Supplementary note: side-chain replacements in a helical minibinder against the threonyl/alanyl tRNA synthetase SAD domain

The site considered here poses a mixed chemical problem. It lies on the threonyl/alanyl tRNA synthetase SAD domain from Gammaproteobacteria, where strands rich in lysine and arginine run beside a flexible-looking, glycine-rich loop and a few exposed hydrophobic side chains. A binder has to answer positive charge, cover greasy surface and find hydrogen bonds on a loop that offers little but backbone. The structures and binding effects described below are all computed, not measured, and would need experiments to confirm them.

Target sequence: MTEQAYFYHDDLEMGSEVVSCTEQDDQTFHVILSSTIFHPRGGGQASDQGMIGDSIMLGAFIDEQGFVHVTDRAIAVGPVKLSVDPTIRHLHSRYHSAGHLLAYVGEKYGLVGIKGSHLPNQARVVFQPTTSAIEVTKEQIQADLEKLILDNLPRKQKIEAKTRFVSWGDFPYSACGGTHVLSTQDIGKVNITKIKHKKGLLSVSYSIEEEKQQSLRTR

Starting binder, 90 residues: QVSIQQFFDEMEKFLKEVRRLAAEEGVSEESLDNVADPLFEVYSFLDEHRVPMSQEQFEEFDREMEEIFMRDFKNPRFRRMYEEFMRAVR

Modelled complex:
Amino acid sequence: MTEQAYFYHDDLEMGSEVVSCTEQDDQTFHVILSSTIFHPRGGGQASDQGMIGDSIMLGAFIDEQGFVHVTDRAIAVGPVKLSVDPTIRHLHSRYHSAGHLLAYVGEKYGLVGIKGSHLPNQARVVFQPTTSAIEVTKEQIQADLEKLILDNLPRKQKIEAKTRFVSWGDFPYSACGGTHVLSTQDIGKVNITKIKHKKGLLSVSYSIEEEKQQSLRTR
Amino acid sequence: QVSIQQFFDEMEKFLKEVRRLAAEEGVSEESLDNVADPLFEVYSFLDEHRVPMSQEQFEEFDREMEEIFMRDFKNPRFRRMYEEFMRAVR
């Protein structure tokens, strides 16, 4: 089907081929490529955006149609250039990597990360407490996470049996097909915004500061 | 059975509409989080496990959402939005 080239390299530009382009009722188009560097939504990460030829790639997803790229304009079958929006890719990578580090922090307190959302407006890691779990504050989690980021741990990746694995520094590998920063310092400043207990689980929410785009100040 | 992708698309559409009306109605950020949290829990379950939710899981989710809207959201349009969402994903 579509080759997922982003498993193998971090390139933000690549040549590919349009296999099909089908107009949708909402005046968008579903484009199938032979190979893609666009990360689709999934694994808790939001979709990349960018360009396929002269058309804007609004988002990507995988379903029964295959690997679908949604574009604003029709694209002819045949050779095409792909370009991933580097700002959006970096933002999503920072959020996803922060989620992994937050999971590492949780283990210090007897908390096992069982799922995560790395969407910029809904970022959280859900923890299952173990029998050795101890109470933890936002401030403790904040401080531990900041230390891991400042330690500037290098990303490690490997592929075994078509499964991608990722870690930082000396932490254990975990299976992950998402995109990630090259070192933990590239995550930047993370704020723990909320800790919530529900149904025996602990949900820890976070946000990442953007120096160029601050919250609206007119309200 | 709706796909994981269809659920995500409908969830994003629903949350966008809820946030838009909530801004007009002065609904707190905490109340908006209470709506968003169960939706993302379902999405995370579907994304991680790649299996449909059971009828019991759906009924629990629906009950939780109805309690949130009854408690925190006065405008009946919020519940109509939720009902439309549920029809689209069920």

In the starting model, binder helix 1 faces target Arg41 through Gln5, Phe8 and Asp9. Helix 2 sets Asp33, Asp37 and Glu41 against target Lys194, Arg124, Lys196 and Lys198, while Asp47 hydrogen-bonds to the backbone of target Gly43. Each mutant below carries one replacement and is compared with the template, the best design up to that point.

The first mutant carries E41R, on helix 2. E41R, compared with the template, is predicted to reduce affinity for the target. Glu41 forms a salt bridge with target Lys198, whereas Arg41 of the binder has no reliably modelled placement. A likely reason is charge: arginine brings a positive group to a surface that is already basic. The template stays as it was.

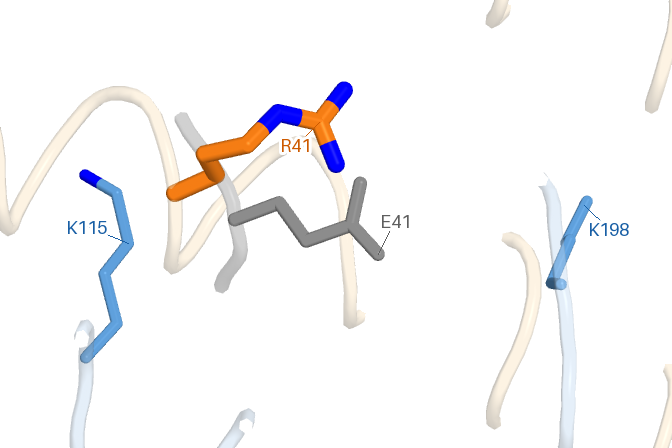
Close-up of E41R, with the old side chain in gray, the new one in orange and target Lys115 and Lys198 in blue. These views use one predicted model apiece and draw its polar contacts as dashes; the text counts only contacts that most of the models share.

The next mutant carries A36I, also on helix 2. Predicted affinity of the binder for the target following A36I, with the template as reference, increases. Ala36 only grazes target Gln122; Ile36 lightly touches Asn121, Gln122 and Arg124. The binder also shifts, and its Glu12 gains a salt bridge with target Arg41. The larger hydrophobic side chain may help by covering more surface, though the shift clouds the cause. A36I is carried forward.

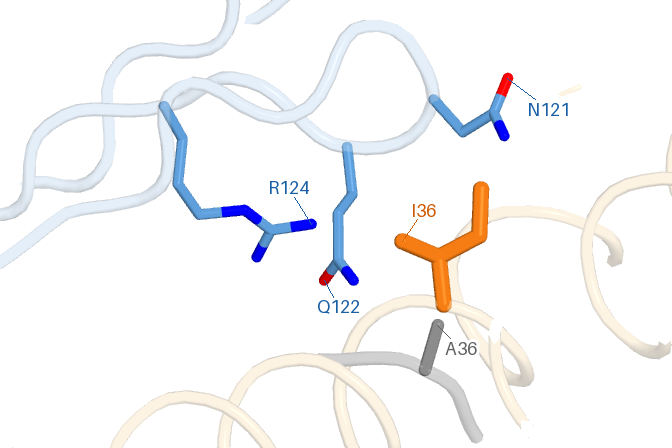
Close-up of A36I, with the old side chain in gray, the new one in orange and target Asn121, Gln122 and Arg124 in blue.

R19Q falls on helix 1. Here is what R19Q is computed to do to this binder: it keeps affinity about unchanged. The side chain of Arg19 hydrogen-bonds to the backbone of target Asn121 and rests against that residue, while Gln19 makes only slight contact there. Packing by binder Leu15 and Tyr43 is also reduced, yet the prediction hardly moves, so Arg19 seems to contribute little that cannot be spared. The template is kept.

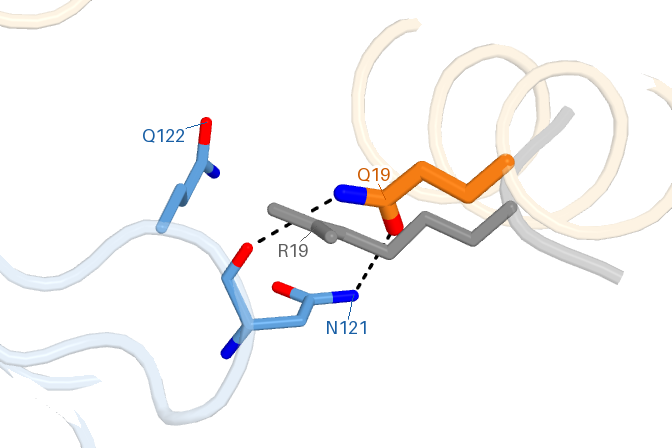
Close-up of R19Q, with the old side chain in gray, the new one in orange and target Asn121 and Gln122 in blue.

E12Q removes a charge from helix 1. By prediction, E12Q renders the binder neither more nor less potent at binding the target. Glu12 pairs with target Arg41; Gln12 instead lightly touches Asn121 and Gln122. The binder shifts, and its Tyr43 and Asp47 now engage Arg41, which may compensate for the lost salt bridges of Glu12 and Asp9. The template is retained.

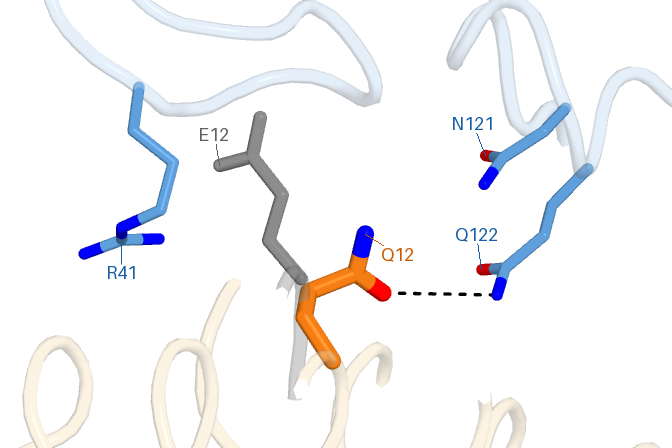
Close-up of E12Q, with the old side chain in gray, the new one in orange and target Arg41, Asn121 and Gln122 in blue.

F40W enlarges an aromatic side chain in the middle of helix 2. Following F40W, the modelled binder–target complex shows impaired binding. Phe40 packs against target Lys115, Gly116, Ser117, Arg124 and Val126. Trp40 keeps most of this and adds a hydrogen bond to Ser117, but Glu41 loses its salt bridge with Lys115 and Tyr43 its hydrogen bond to the backbone of Gly44. The bulkier ring may simply fit less well among its neighbors. The template does not change.

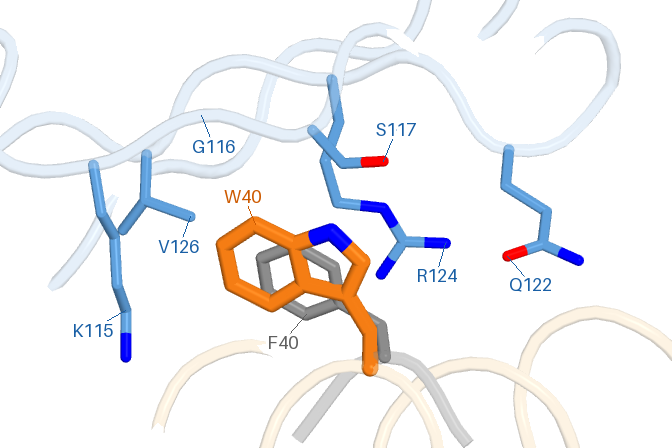
Close-up of F40W, with the old side chain in gray, the new one in orange and target Lys115, Gly116, Ser117, Gln122, Arg124 and Val126 in blue.

L15Q exchanges a hydrophobic residue of helix 1 for a polar one. With L15Q assessed, the binder is predicted to underperform the template. Leu15 packs against target Asn121 and Gln122; Gln15 keeps only a faint contact with Asn121. The pose moves, and the Glu12 salt bridge with Arg41 disappears. Loss of hydrophobic packing is a plausible cause, although the shift contributes an unknown share. The template stands.

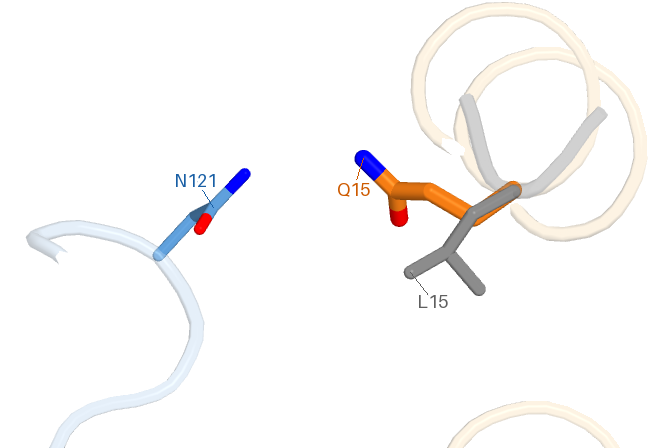
Close-up of L15Q, the old binder laid onto the new pose, with the old side chain in gray, the new one in orange and target Asn121 in blue.

Y43L lies toward the end of helix 2. Y43L, compared with the template, is predicted to reduce affinity for the target. The Tyr43 side chain hydrogen-bonds to the backbone of target Gly44 and packs on Gly44, Ser117 and Leu119. Leu43 rests on Arg41 instead, the pose shifts, and Asp9 and Glu12 both lose their salt bridges with Arg41. Leucine cannot hydrogen-bond through its side chain, which may be part of the cost. The template is unchanged.

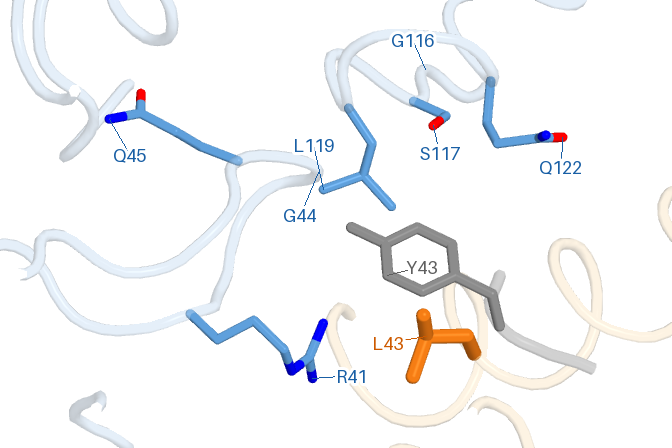
Close-up of Y43L, with the old side chain in gray, the new one in orange and target Arg41, Gly44, Gln45, Gly116, Ser117, Leu119 and Gln122 in blue.

Y43N tests the same position with a small polar residue. Predicted affinity of the binder for the target following Y43N, with the template as reference, is about maintained. Asn43 gives up the packing of Tyr43 but hydrogen-bonds to target Arg41, and Asp47 gains a salt bridge with that arginine as Asp9 loses its own. Set beside Y43L, this suggests that a polar group here matters more than the aromatic ring. The template is kept.

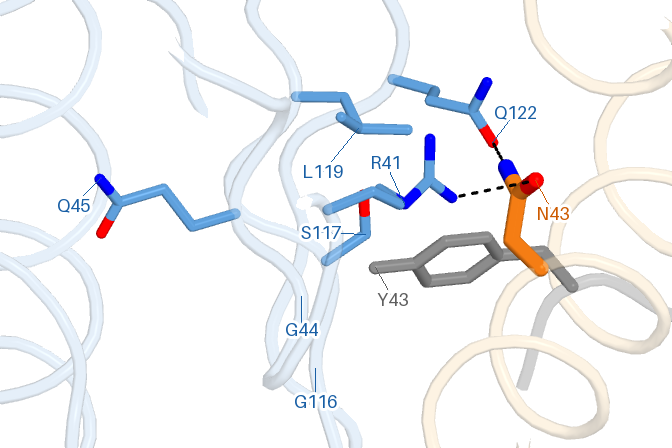
Close-up of Y43N, with the old side chain in gray, the new one in orange and target Arg41, Gly44, Gln45, Gly116, Ser117, Leu119 and Gln122 in blue.

D62E lengthens an acidic side chain on helix 3. Here is what D62E is computed to do to this binder: it raises affinity by a large margin. Neither Asp62 nor Glu62 has a steady contact with the target. Elsewhere, Glu12 now packs on target Leu119 and Phe40 on Gln122, while Leu15 loses Asn121. These modest changes do not explain so large a gain, and its origin stays open. D62E joins A36I in the template.

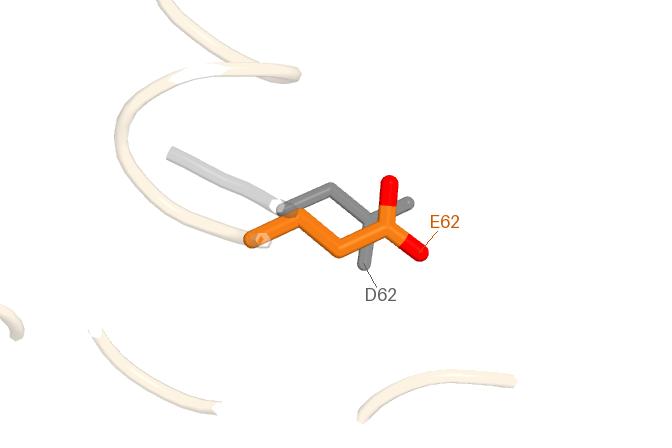
Close-up of D62E, with the old side chain in gray, the new one in orange and no target residue close enough to be drawn.

E12P returns to helix 1. By prediction, E12P renders the binder far less potent at binding the target. Glu12 forms a salt bridge with target Arg41 and packs on Leu119; Pro12 only brushes Leu119 and Asn121, and Asp9 loses Arg41 as well. Since E12Q is tolerated in an earlier template, the missing charge alone is an unlikely cause. Proline's tendency to disrupt helices is a better candidate. The template remains.

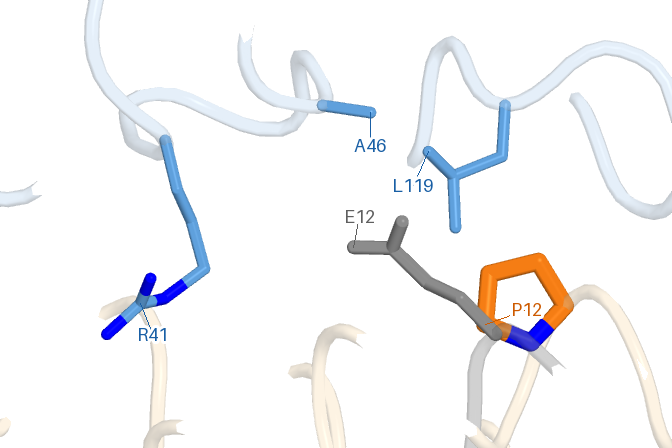
Close-up of E12P, with the old side chain in gray, the new one in orange and target Arg41, Ala46 and Leu119 in blue.

S44V puts a hydrophobic side chain on helix 2. Following S44V, the modelled binder–target complex shows impaired binding. Ser44 scarcely meets target Lys115, whereas Val44 packs against it. The added contact does not account for the loss; at most, it shows that more packing is not always predicted to help. The template is not replaced.

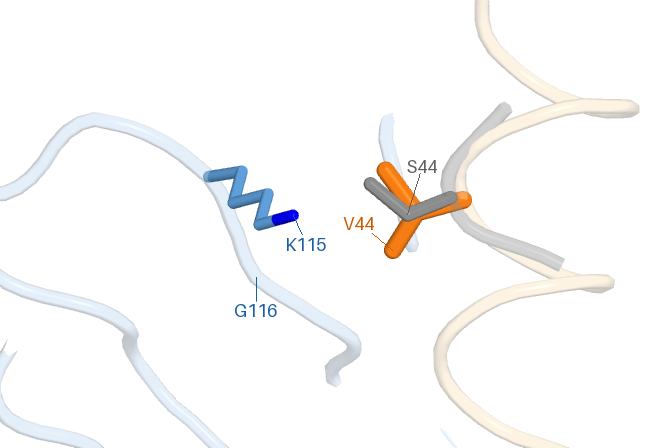
Close-up of S44V, with the old side chain in gray, the new one in orange and target Lys115 and Gly116 in blue.

D37V neutralizes an acid on helix 2. With D37V assessed, the binder is predicted to underperform the template by a wide margin. Asp37 forms salt bridges with target Arg124 and Lys196, and the model gives Val37 no dependable placement. Valine has no charge to offer these two basic residues, which probably explains much of the loss. The template carries on.

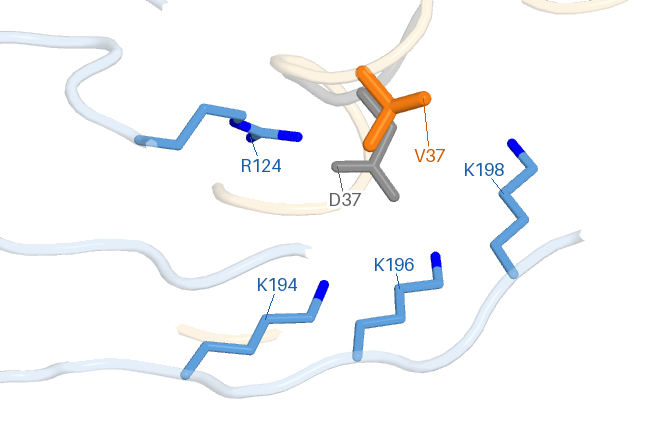
Close-up of D37V, the variant laid onto the earlier design's pose, with the old side chain in gray, the new one in orange and target Arg124, Lys194, Lys196 and Lys198 in blue.

F8W enlarges an aromatic residue on helix 1. F8W, compared with the template, is predicted to reduce affinity for the target greatly. Phe8 packs on target Arg41; Trp8 does so too and also reaches Leu119. In exchange, Glu12 loses Leu119, Leu15 loses Gln122 and Phe40 loses Arg124. The larger ring may crowd out neighboring contacts. The template is unaltered.

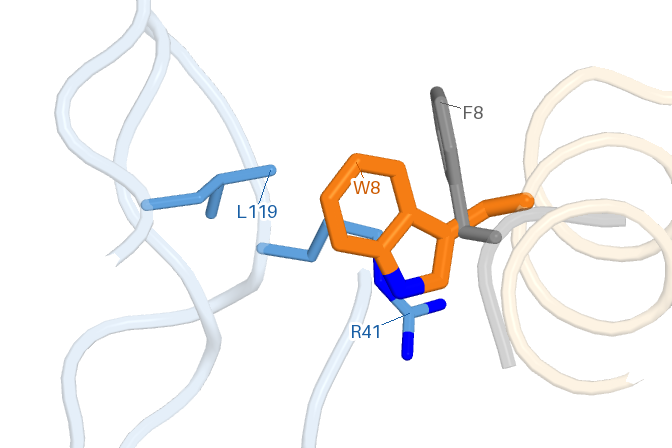
Close-up of F8W, with the old side chain in gray, the new one in orange and target Arg41 and Leu119 in blue.

F8D places an acid at that same position. Predicted affinity of the binder for the target following F8D, with the template as reference, decreases sharply. Asp8 does form a salt bridge with target Arg41, but Gln5, Asp9 and Glu12 all lose their polar contacts with it. One more acid thus seems to compete for an arginine already served, while the aromatic surface is lost. The template stays.

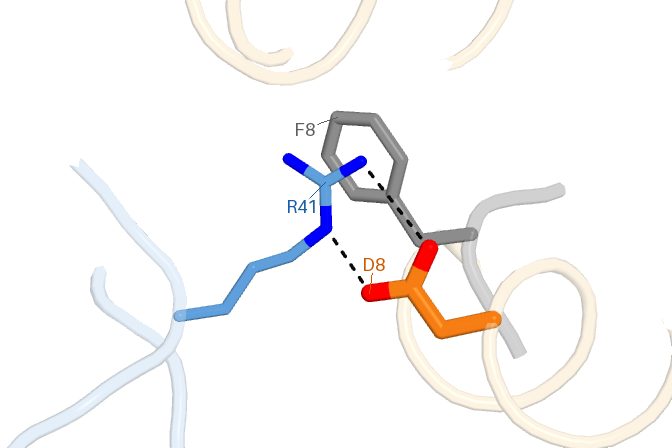
Close-up of F8D, with the old side chain in gray, the new one in orange and target Arg41 in blue.

P38A lies within helix 2. Here is what P38A is computed to do to this binder: it raises affinity. Neither Pro38 nor Ala38 has a steady contact with the target, and no other contact changes, so the interface offers no explanation. Alanine suits a helix better than proline does, which might help the binder hold its shape. P38A enters the template beside A36I and D62E.

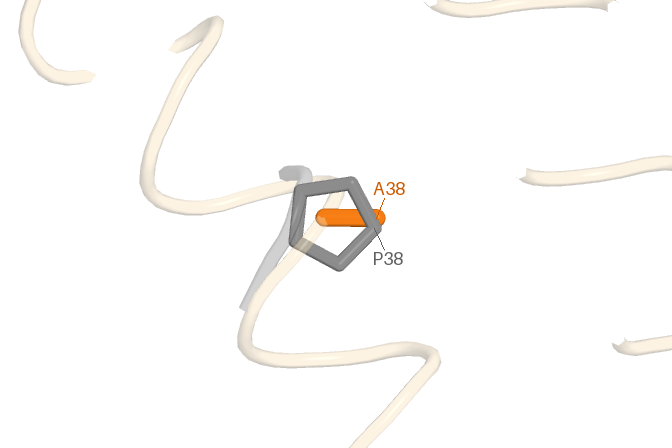
Close-up of P38A, with the old side chain in gray, the new one in orange and no target residue close enough to be drawn.

Q5V is near the start of helix 1. By prediction, Q5V renders the binder far less potent at binding the target. Gln5 hydrogen-bonds to target Arg41 and packs on target Phe61; Val5 keeps only the packing. The pose shifts, and Glu12 loses both Arg41 and Leu119. Valine's side chain cannot replace the hydrogen bond, a probable part of the loss. The template is retained.

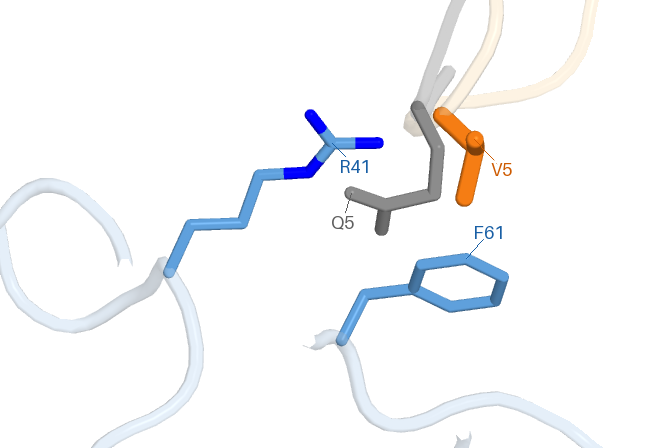
Close-up of Q5V, with the old side chain in gray, the new one in orange and target Arg41 and Phe61 in blue.

F40N revisits the center of helix 2. Following F40N, the modelled binder–target complex shows severely impaired binding. Phe40 packs on target Lys115, Gly116, Ser117, Gln122, Arg124 and Val126, and Asn40 replaces all of this with one hydrogen bond to Gln122. The pose shifts and helix 1 loses its Asp9 and Glu12 salt bridges. A small polar side chain probably cannot fill the space of the ring. The template is not changed.

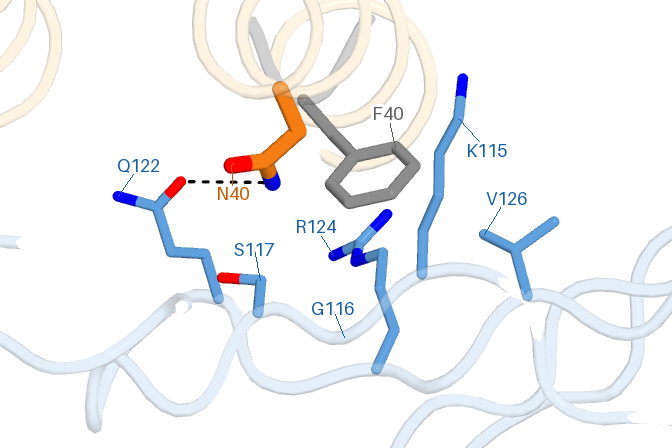
Close-up of F40N, with the old side chain in gray, the new one in orange and target Lys115, Gly116, Ser117, Gln122, Arg124 and Val126 in blue.

The best design overall is therefore the template carrying A36I/D62E/P38A, predicted to bind far better than the starting binder.

Final binder sequence: QVSIQQFFDEMEKFLKEVRRLAAEEGVSEESLDNVIDALFEVYSFLDEHRVPMSQEQFEEFEREMEEIFMRDFKNPRFRRMYEEFMRAVR

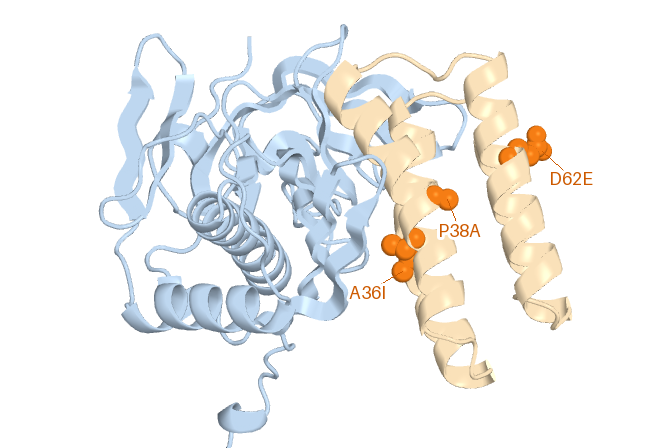
The whole final complex, with the target in pale blue, the binder in pale orange and the side chains that differ from the start as orange spheres.

Taken together, the predictions favor a binder that meets this target with acids around a hydrophobic center. Position 40 wants phenylalanine: tryptophan costs affinity and asparagine costs more. Position 8 likewise favors phenylalanine over a larger ring or an acid. Position 37 needs a negative charge for target Arg124 and Lys196, and position 41 should not turn positive. Gln5 appears valuable for its hydrogen bond to target Arg41, and position 15 favors a hydrophobic side chain, as does position 36, though pose shifts blur all three cases. Position 43 accepts tyrosine or asparagine but not leucine, which points to a polar group. Positions 12 and 19 tolerate glutamine, but proline at 12 is best avoided, as is valine at 44. Asp9, Asp33 and Asp47 also make polar contacts in the final model, but no replacement tests them. Finally, the gains from D62E and P38A arise away from the interface, a reminder that residues without target contacts can matter in the predictions even when the reason is unclear.